Designing a minibinder against an Hsp20/alpha crystallin family protein

The starting design is a helical minibinder of 86 residues that sits against a helix and several strands of its target, an Hsp20/alpha crystallin family protein from Chloroflexota.

Target sequence: MSLYYVSPHRLARRIAALSESQRPDVHIPVDVTADEEGFTLIALVPGLAPDQVSIEVLEETITLRGEFQAPETGEGVRVLLSERPTGRFSRTLRLPASLDAARAEADVKQGVLTVRVPKAESAKAKQIKVKAK

Starting design: SMEDEFYEFYKRYKNDEEELRRKSREFIREKGLSEEDIIRYSVRVMVVYANISIPKAREFLSELDSIEDLFILAVILYYVFYGKHV

The predicted pose of the binder on its target:
Amino acid sequence: MSLYYVSPHRLARRIAALSESQRPDVHIPVDVTADEEGFTLIALVPGLAPDQVSIEVLEETITLRGEFQAPETGEGVRVLLSERPTGRFSRTLRLPASLDAARAEADVKQGVLTVRVPKAESAKAKQIKVKAK
Amino acid sequence: SMEDEFYEFYKRYKNDEEELRRKSREFIREKGLSEEDIIRYSVRVMVVYANISIPKAREFLSELDSIEDLFILAVILYYVFYGKHV
């Protein structure tokens, strides 16, 4: 519990300031496929370990976040070419069904992030029992 | 949609704090909004439109104590972030 009143207007300004202070995101390629049970996302994240990628699921949206590290440039090092993407990425995808976050799974192998997220049970086709009246 | 209604609500009342507060209470009652509903909309706008993580969004929301303040935050956030995407 706060010891003093927090105005929703001031809090909104803090939130907007945080959002504006974020550097522009690096683009990452993402493929999405679907089947009757859910969705599979495949993203290219070369050089990232599993603990360097964050996956957030919210209703029908999924957000992939992470950061490609900038190369270290010490004394006596001159950069002659720098084409590798560096910096933060954040991709939010809105899928055509509600998602089951609790059953979502992900792994990173050889720089490829694979996410499997099932549809929520309410979004699946269901067989219903016909009752006599 | 409720997202559009949140956006339009703040747009309409943003210049009169007393009326904003009064109309907020009316809107919450008339739409039957629970605290959980308002939190869900607030997290959604922060995550989807403002690029803020779920844990950070929940941290911000924990700073407010009343349903009225939570609602006012939500409609401000929709006005600021959602309107640029519609």

The binder's fourth and fifth helices lie along the target helix that carries Leu11, Ala12, Ile15 and Leu18. Its third helix crosses target Leu58, Glu59 and Glu60, and the loop that follows makes hydrogen bonds to target residues including Ser19, Gln22, Arg65 and Ser90. Every structure and outcome here is a computed view of the interface, not a laboratory measurement. Each trial makes a replacement in the best design so far, called the reference.

1. E63K changes Glu63 in the binder's fourth helix, which rests on target Leu11 and forms a salt bridge with target Arg14. According to the prediction, E63K makes the binder better at holding the target, and it becomes the reference. Lys63 still touches Leu11 but brings a positive charge close to Arg14, while binder Asn51 rearranges its hydrogen bonds. Trading a salt bridge for like charges would normally be costly, so these contacts do not explain the gain.

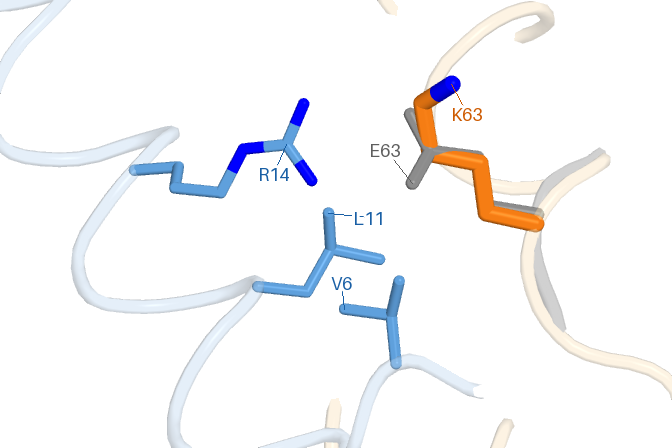
E63K, with the old side chain in gray, the new one in orange, and target Val6, Leu11 and Arg14 in blue. Only one of the repeated predictions is pictured each time, with dashes for its possible hydrogen bonds; the text counts only contacts that most of the models share.

2. F60L replaces binder Phe60, whose ring reaches from the fourth helix across target Leu11, Ile15 and Leu18. The computed result points to a loss in affinity, and the reference stays. Of those three residues, Leu60 reaches only Ile15. The smaller side chain probably covers too little of this hydrophobic face.

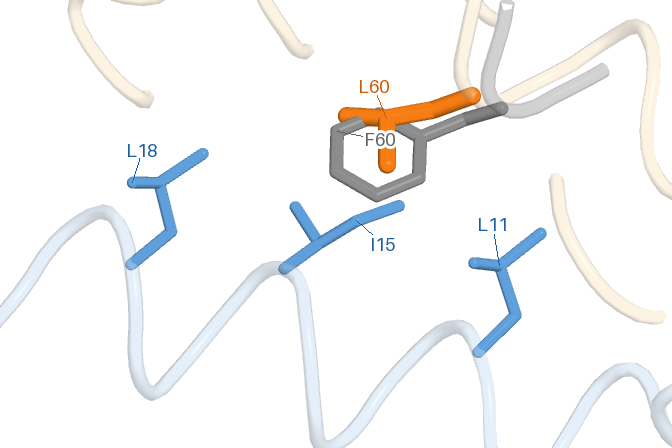
F60L beside target Leu11, Ile15 and Leu18.

3. E17Q neutralizes Glu17 in the binder's second helix, which only grazes target His9. The replacement is predicted to weaken binding and is dropped. Gln17 gains a hydrogen bond to His9, but binder Asn51 loses its bond to the backbone of target Gln22, and binder Ile52 leaves target Leu18. The losses elsewhere may outweigh the local gain.

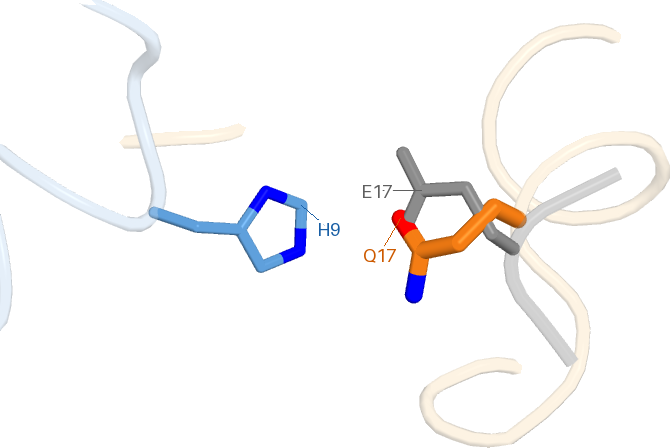
E17Q beside target His9.

4. K14R exchanges one positive residue for another in the binder's first helix, where Lys14 has no lasting contact with the target. The K14R form is expected to grip the target about as tightly, and is not kept. The arginine finds no partner either, which fits a conservative replacement away from the interface.

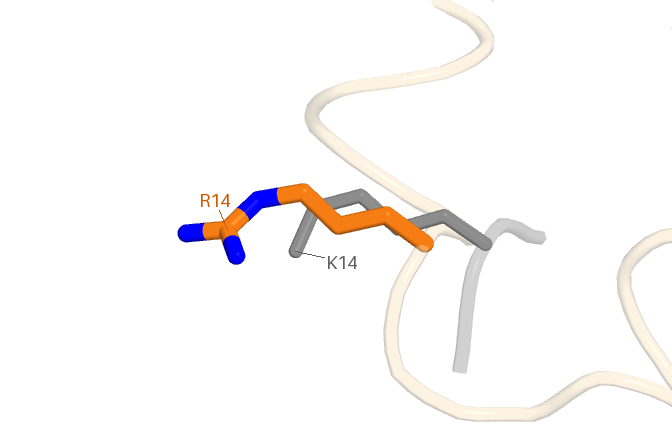
K14R, with no target residue near enough to draw.

5. D4E lengthens binder Asp4, another first-helix residue without a steady partner on the target. Compared with the reference, D4E is predicted to reduce affinity, so Asp4 stays. Glu4 makes no steady contact either. Binder Leu73 loses touch with target Ile15 and the hydrogen bonds of binder Asn51 shift, but how the replacement would cause this is unclear.

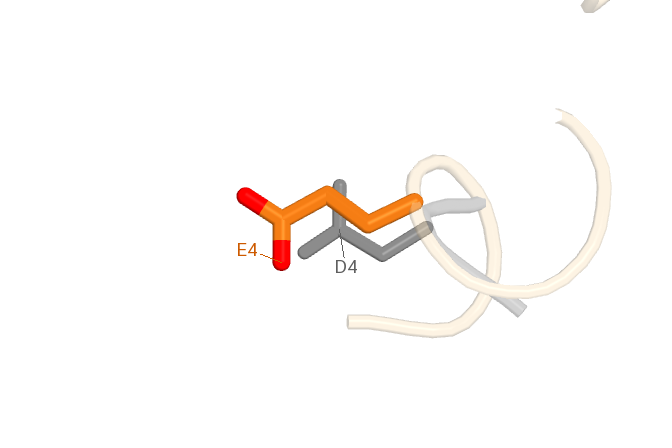
D4E, with no target residue in range of the view.

6. Y49F removes the hydroxyl from Tyr49 in the binder's third helix, a residue hydrogen-bonded to target Arg94. The predicted verdict is reduced binding, and the tyrosine is retained. Phe49 only brushes Arg94, suggesting that the polar tip gives this ring a useful attachment.

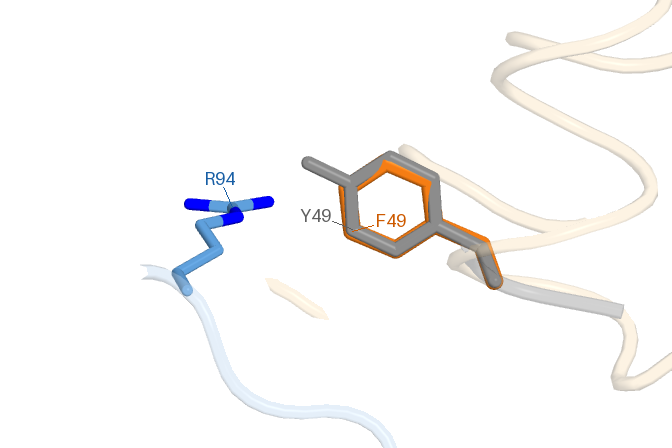
Y49F beside target Arg94.

7. F60M puts a flexible chain in place of the binder ring that spans target Leu11, Ile15 and Leu18. According to the prediction, the binder becomes worse at holding the target, so the reference stands. Met60 keeps Ile15 and Leu18 and adds target Arg14, but gives up Leu11. As with leucine, incomplete coverage of the hydrophobic patch is a likely cause.

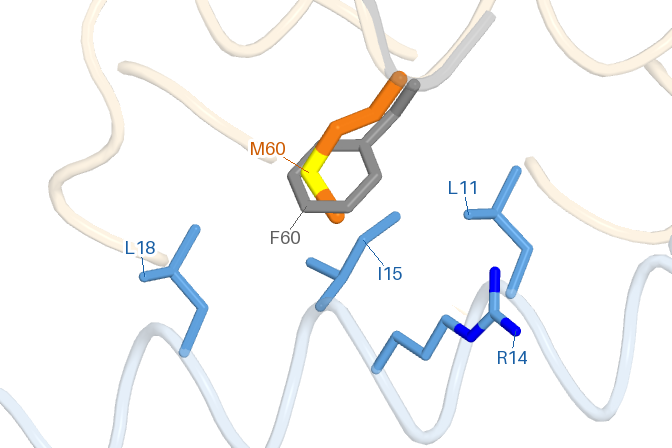
F60M with target Leu11, Arg14, Ile15 and Leu18.

8. F60W enlarges the ring of binder Phe60 over the same three target residues. The modelled result is a probable loss in affinity, and Phe60 remains. Trp60 meets target Leu11, Arg14 and Ile15 but misses Leu18, which also loses its contact with binder Ile52. Of the four side chains, only phenylalanine touches Leu11, Ile15 and Leu18 together, so shape seems to matter more than bulk.

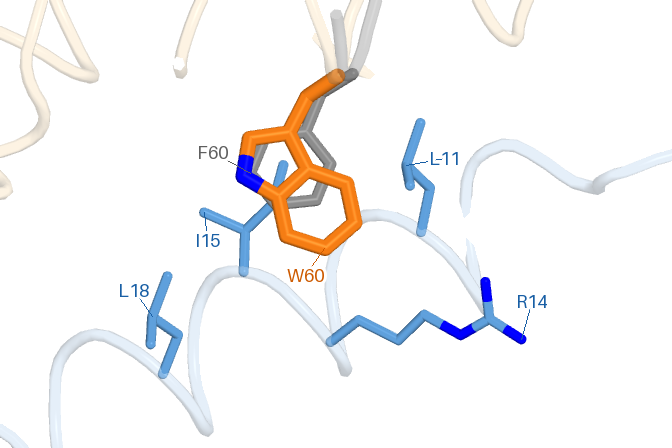
F60W with target Leu11, Arg14, Ile15 and Leu18.

9. V48A trims Val48, which projects from the binder's third helix onto target Thr61. It is predicted to weaken binding and is set aside. Ala48 loses Thr61 and only skims target Thr92, while binder Ile54 loses its backbone hydrogen bond to target Glu56. Valine's branches probably help seat the binder against the strands.

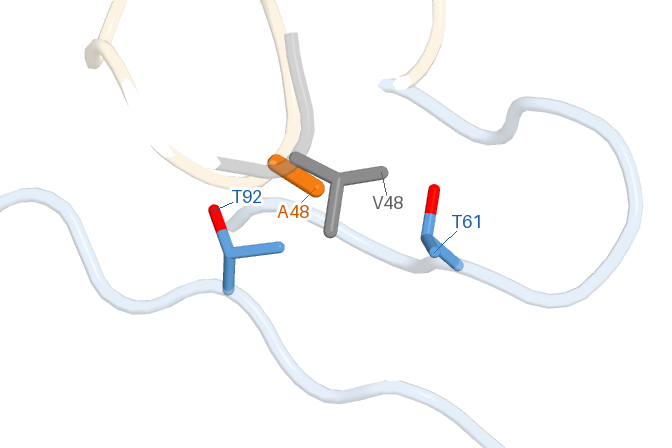
V48A near target Thr61 and Thr92.

10. S42G removes the side chain of Ser42, a residue in the binder's third helix with no persistent target contact. The S42G form is predicted to grip the target far more tightly, and becomes the reference, carrying S42G+E63K. Gly42 adds no contact, and binder Phe81 even loses its contact with target Ile15. Glycine might let the binder's helices settle differently, but the contacts leave this large gain unexplained.

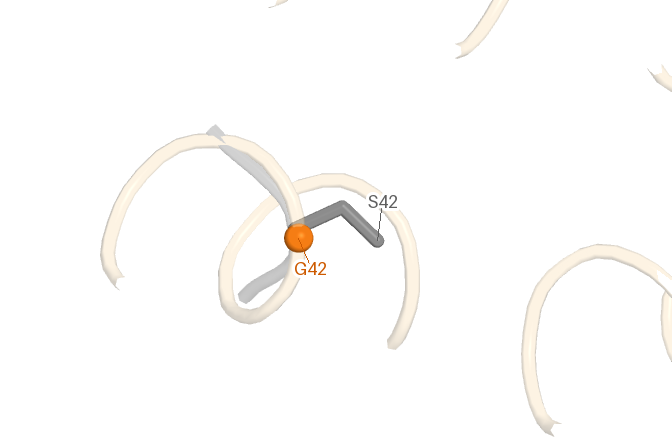
S42G, with no target residue close enough to show.

11. E18R reverses the charge of Glu18 in the binder's second helix, which has no regular contact with the target. Compared with the reference, it is predicted to roughly preserve affinity, and is not carried forward. Arg18 likewise finds no partner, so charge here seems to matter little.

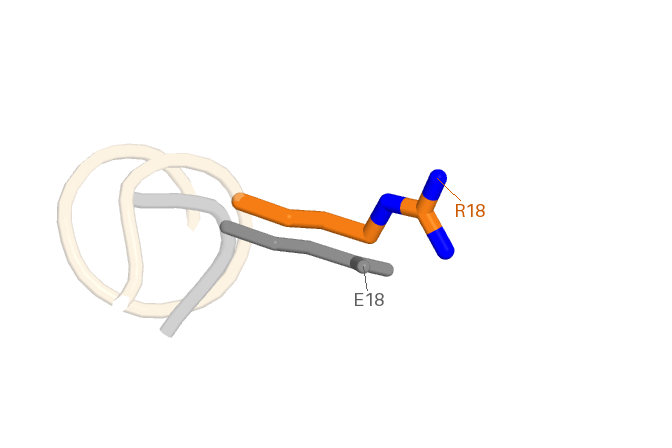
E18R, with no target residue near enough to appear.

12. V43N puts a polar amide in place of binder Val43, which leans from the third helix on target Leu58. The computed verdict is greatly reduced binding, and Val43 stays. Asn43 has no steady contact, and the binder shifts: its Val47 leaves Leu58, and its Arg40 and Arg44 lose their salt bridges to target Glu59. A nonpolar contact on Leu58 appears to hold this stretch of helix in place.

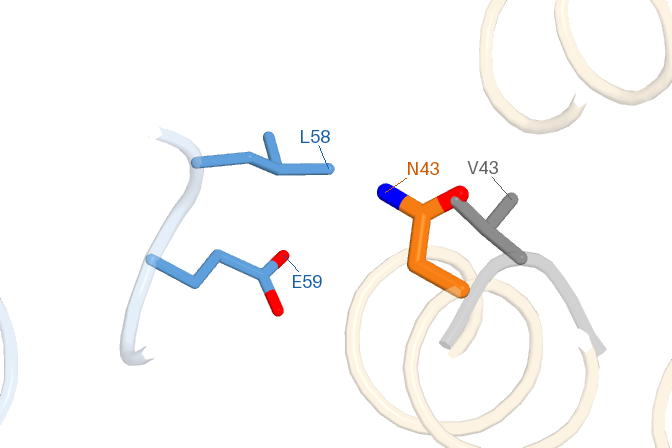
V43N near target Leu58 and Glu59.

13. I52T changes binder Ile52, a loop residue that lies against target Leu18 and bonds through its backbone to target Arg65. According to the prediction, I52T makes the binder far worse at holding the target, and it is discarded. The variant cannot be placed reliably, so its contacts are unknown. A smaller, more polar side chain may fail to anchor the loop on Leu18.

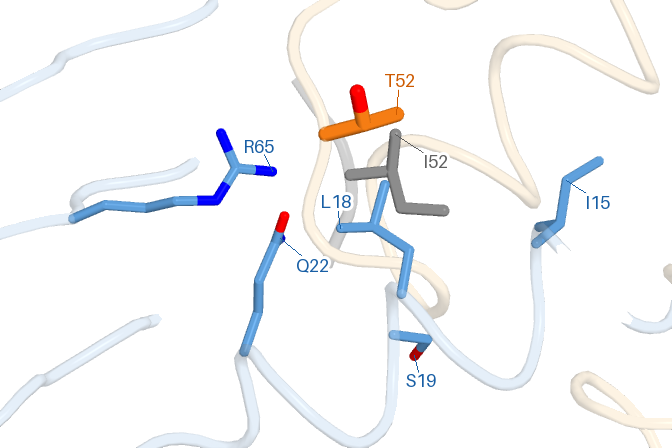
I52T laid onto the earlier design's pose, with target Ile15, Leu18, Ser19, Gln22 and Arg65.

14. R40W replaces Arg40 in the binder's third helix, a salt-bridge partner of target Glu59. The computed result points to a large loss in affinity, leaving the reference unchanged. Trp40 lies against Glu59, and binder Val48 gains contact with target Thr92. Such packing is apparently a poor substitute for a positive charge beside this acidic loop.

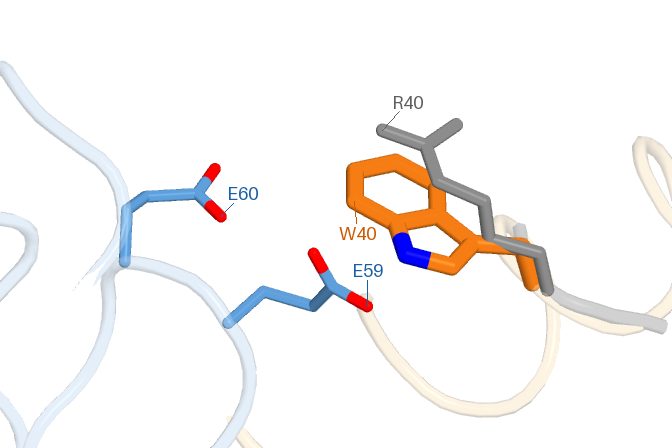
R40W beside target Glu59 and Glu60.

15. N51V replaces binder Asn51, the loop residue that makes hydrogen bonds with target Gln22, Arg65 and Ser90. It is predicted to weaken binding severely and is dropped. No dependable arrangement of the complex emerges. Valine's side chain cannot form hydrogen bonds, so it probably dismantles a network linking the binder to both the target's helix and its strands.

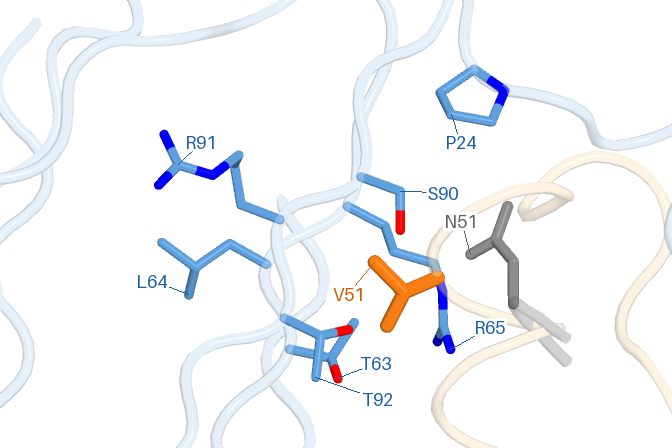
N51V laid onto the earlier design's pose, with target residues including Pro24, Arg65 and Ser90.

16. K56I replaces Lys56 in the binder's fourth helix, which rests against target Leu18. The K56I form is expected to grip the target more tightly, and the replacement joins the reference. Ile56 makes only glancing contact with Leu18, while binder Phe81 regains target Ile15. Since direct packing does not improve, the benefit may come from removing a charge beside a hydrophobic surface.

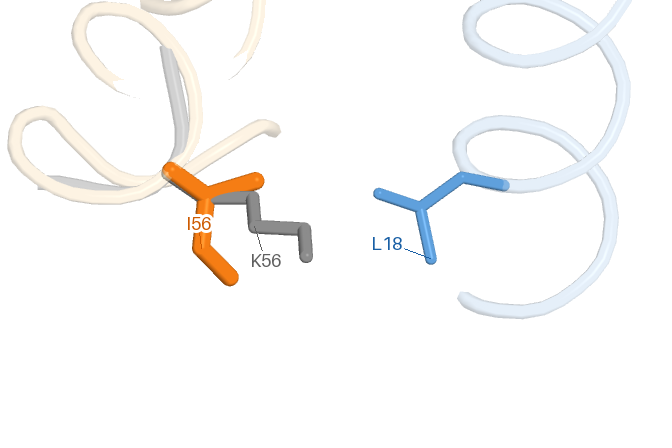
K56I beside target Leu18.

17. I54A shortens Ile54 in the binder's fourth helix, which both presses against target Glu56 and bonds to it through the backbone. Compared with the reference, I54A is predicted to reduce affinity sharply, so Ile54 stays. Ala54 keeps no steady contact and the binder moves, breaking the salt bridges from its Arg40 and Arg44 to target Glu59 and from its Glu3 to target Arg94. Isoleucine's bulk probably keeps the binder aligned on this strand.

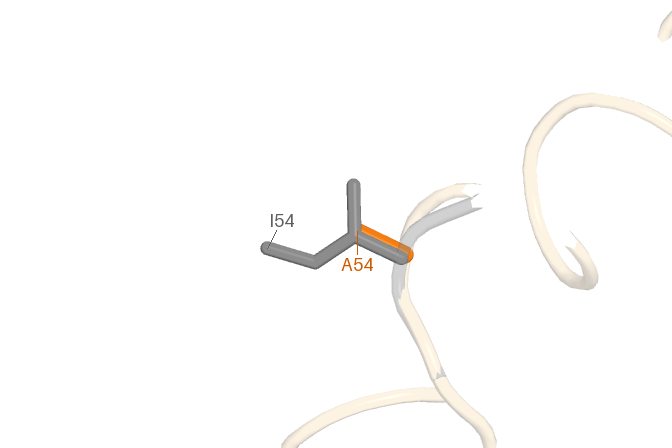
I54A, with the earlier binder laid onto the variant's pose and no target residue close enough to draw.

18. I56L moves the branch point of binder Ile56, which lightly touches target Leu18. The predicted verdict is essentially unchanged binding, and the reference keeps isoleucine. Leu56 sits more fully on Leu18, but binder Phe81 leaves target Ile15 and binder Glu3 loses its salt bridge to target Arg94. The tie suggests that nonpolar character matters more here than exact shape.

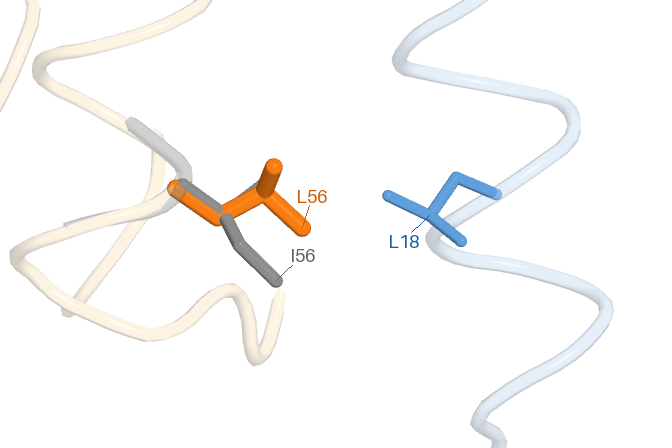
I56L beside target Leu18.

The best design overall is S42G+K56I+E63K. It is predicted to bind far better than the starting design, and its interface is modelled with confidence.

Final design: SMEDEFYEFYKRYKNDEEELRRKSREFIREKGLSEEDIIRYGVRVMVVYANISIPIAREFLSKLDSIEDLFILAVILYYVFYGKHV

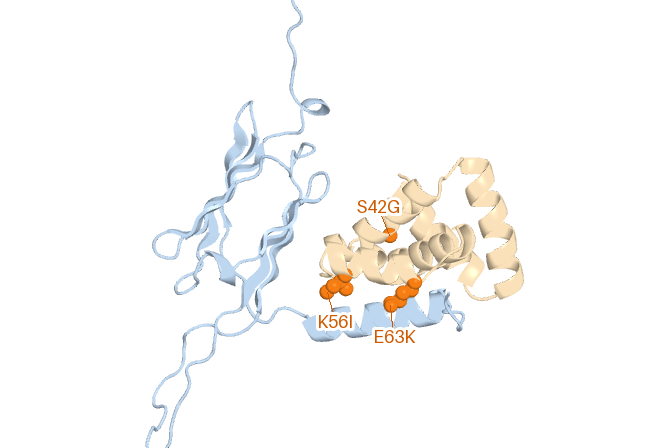
The whole final complex, with the target in pale blue, the binder in pale orange, and side chains that differ from the start as orange spheres.

The predictions favor a binder that covers the hydrophobic face of the target helix. Binder Phe60 spans target Leu11, Ile15 and Leu18 as leucine, methionine and tryptophan do not, and binder position 56 does well with isoleucine or leucine. Binder Ile72, Leu73, Ile76, Leu77 and Phe81 extend this surface, though no trial tests them. Glycine at binder position 42 and lysine at 63 are also favored, for reasons the contacts do not reveal.

Toward the target's strands, the predictions favor valines at binder positions 43 and 48, isoleucine at 54, tyrosine at 49, and a positive Arg40 facing target Glu59. Between the two surfaces, the binder's loop does best with the hydrogen-bonding amide of Asn51 and the nonpolar bulk of Ile52. The replacements most worth avoiding make binder position 43 or 52 polar, remove the amide at 51, shrink 54, or exchange the charge at 40 for an aromatic ring.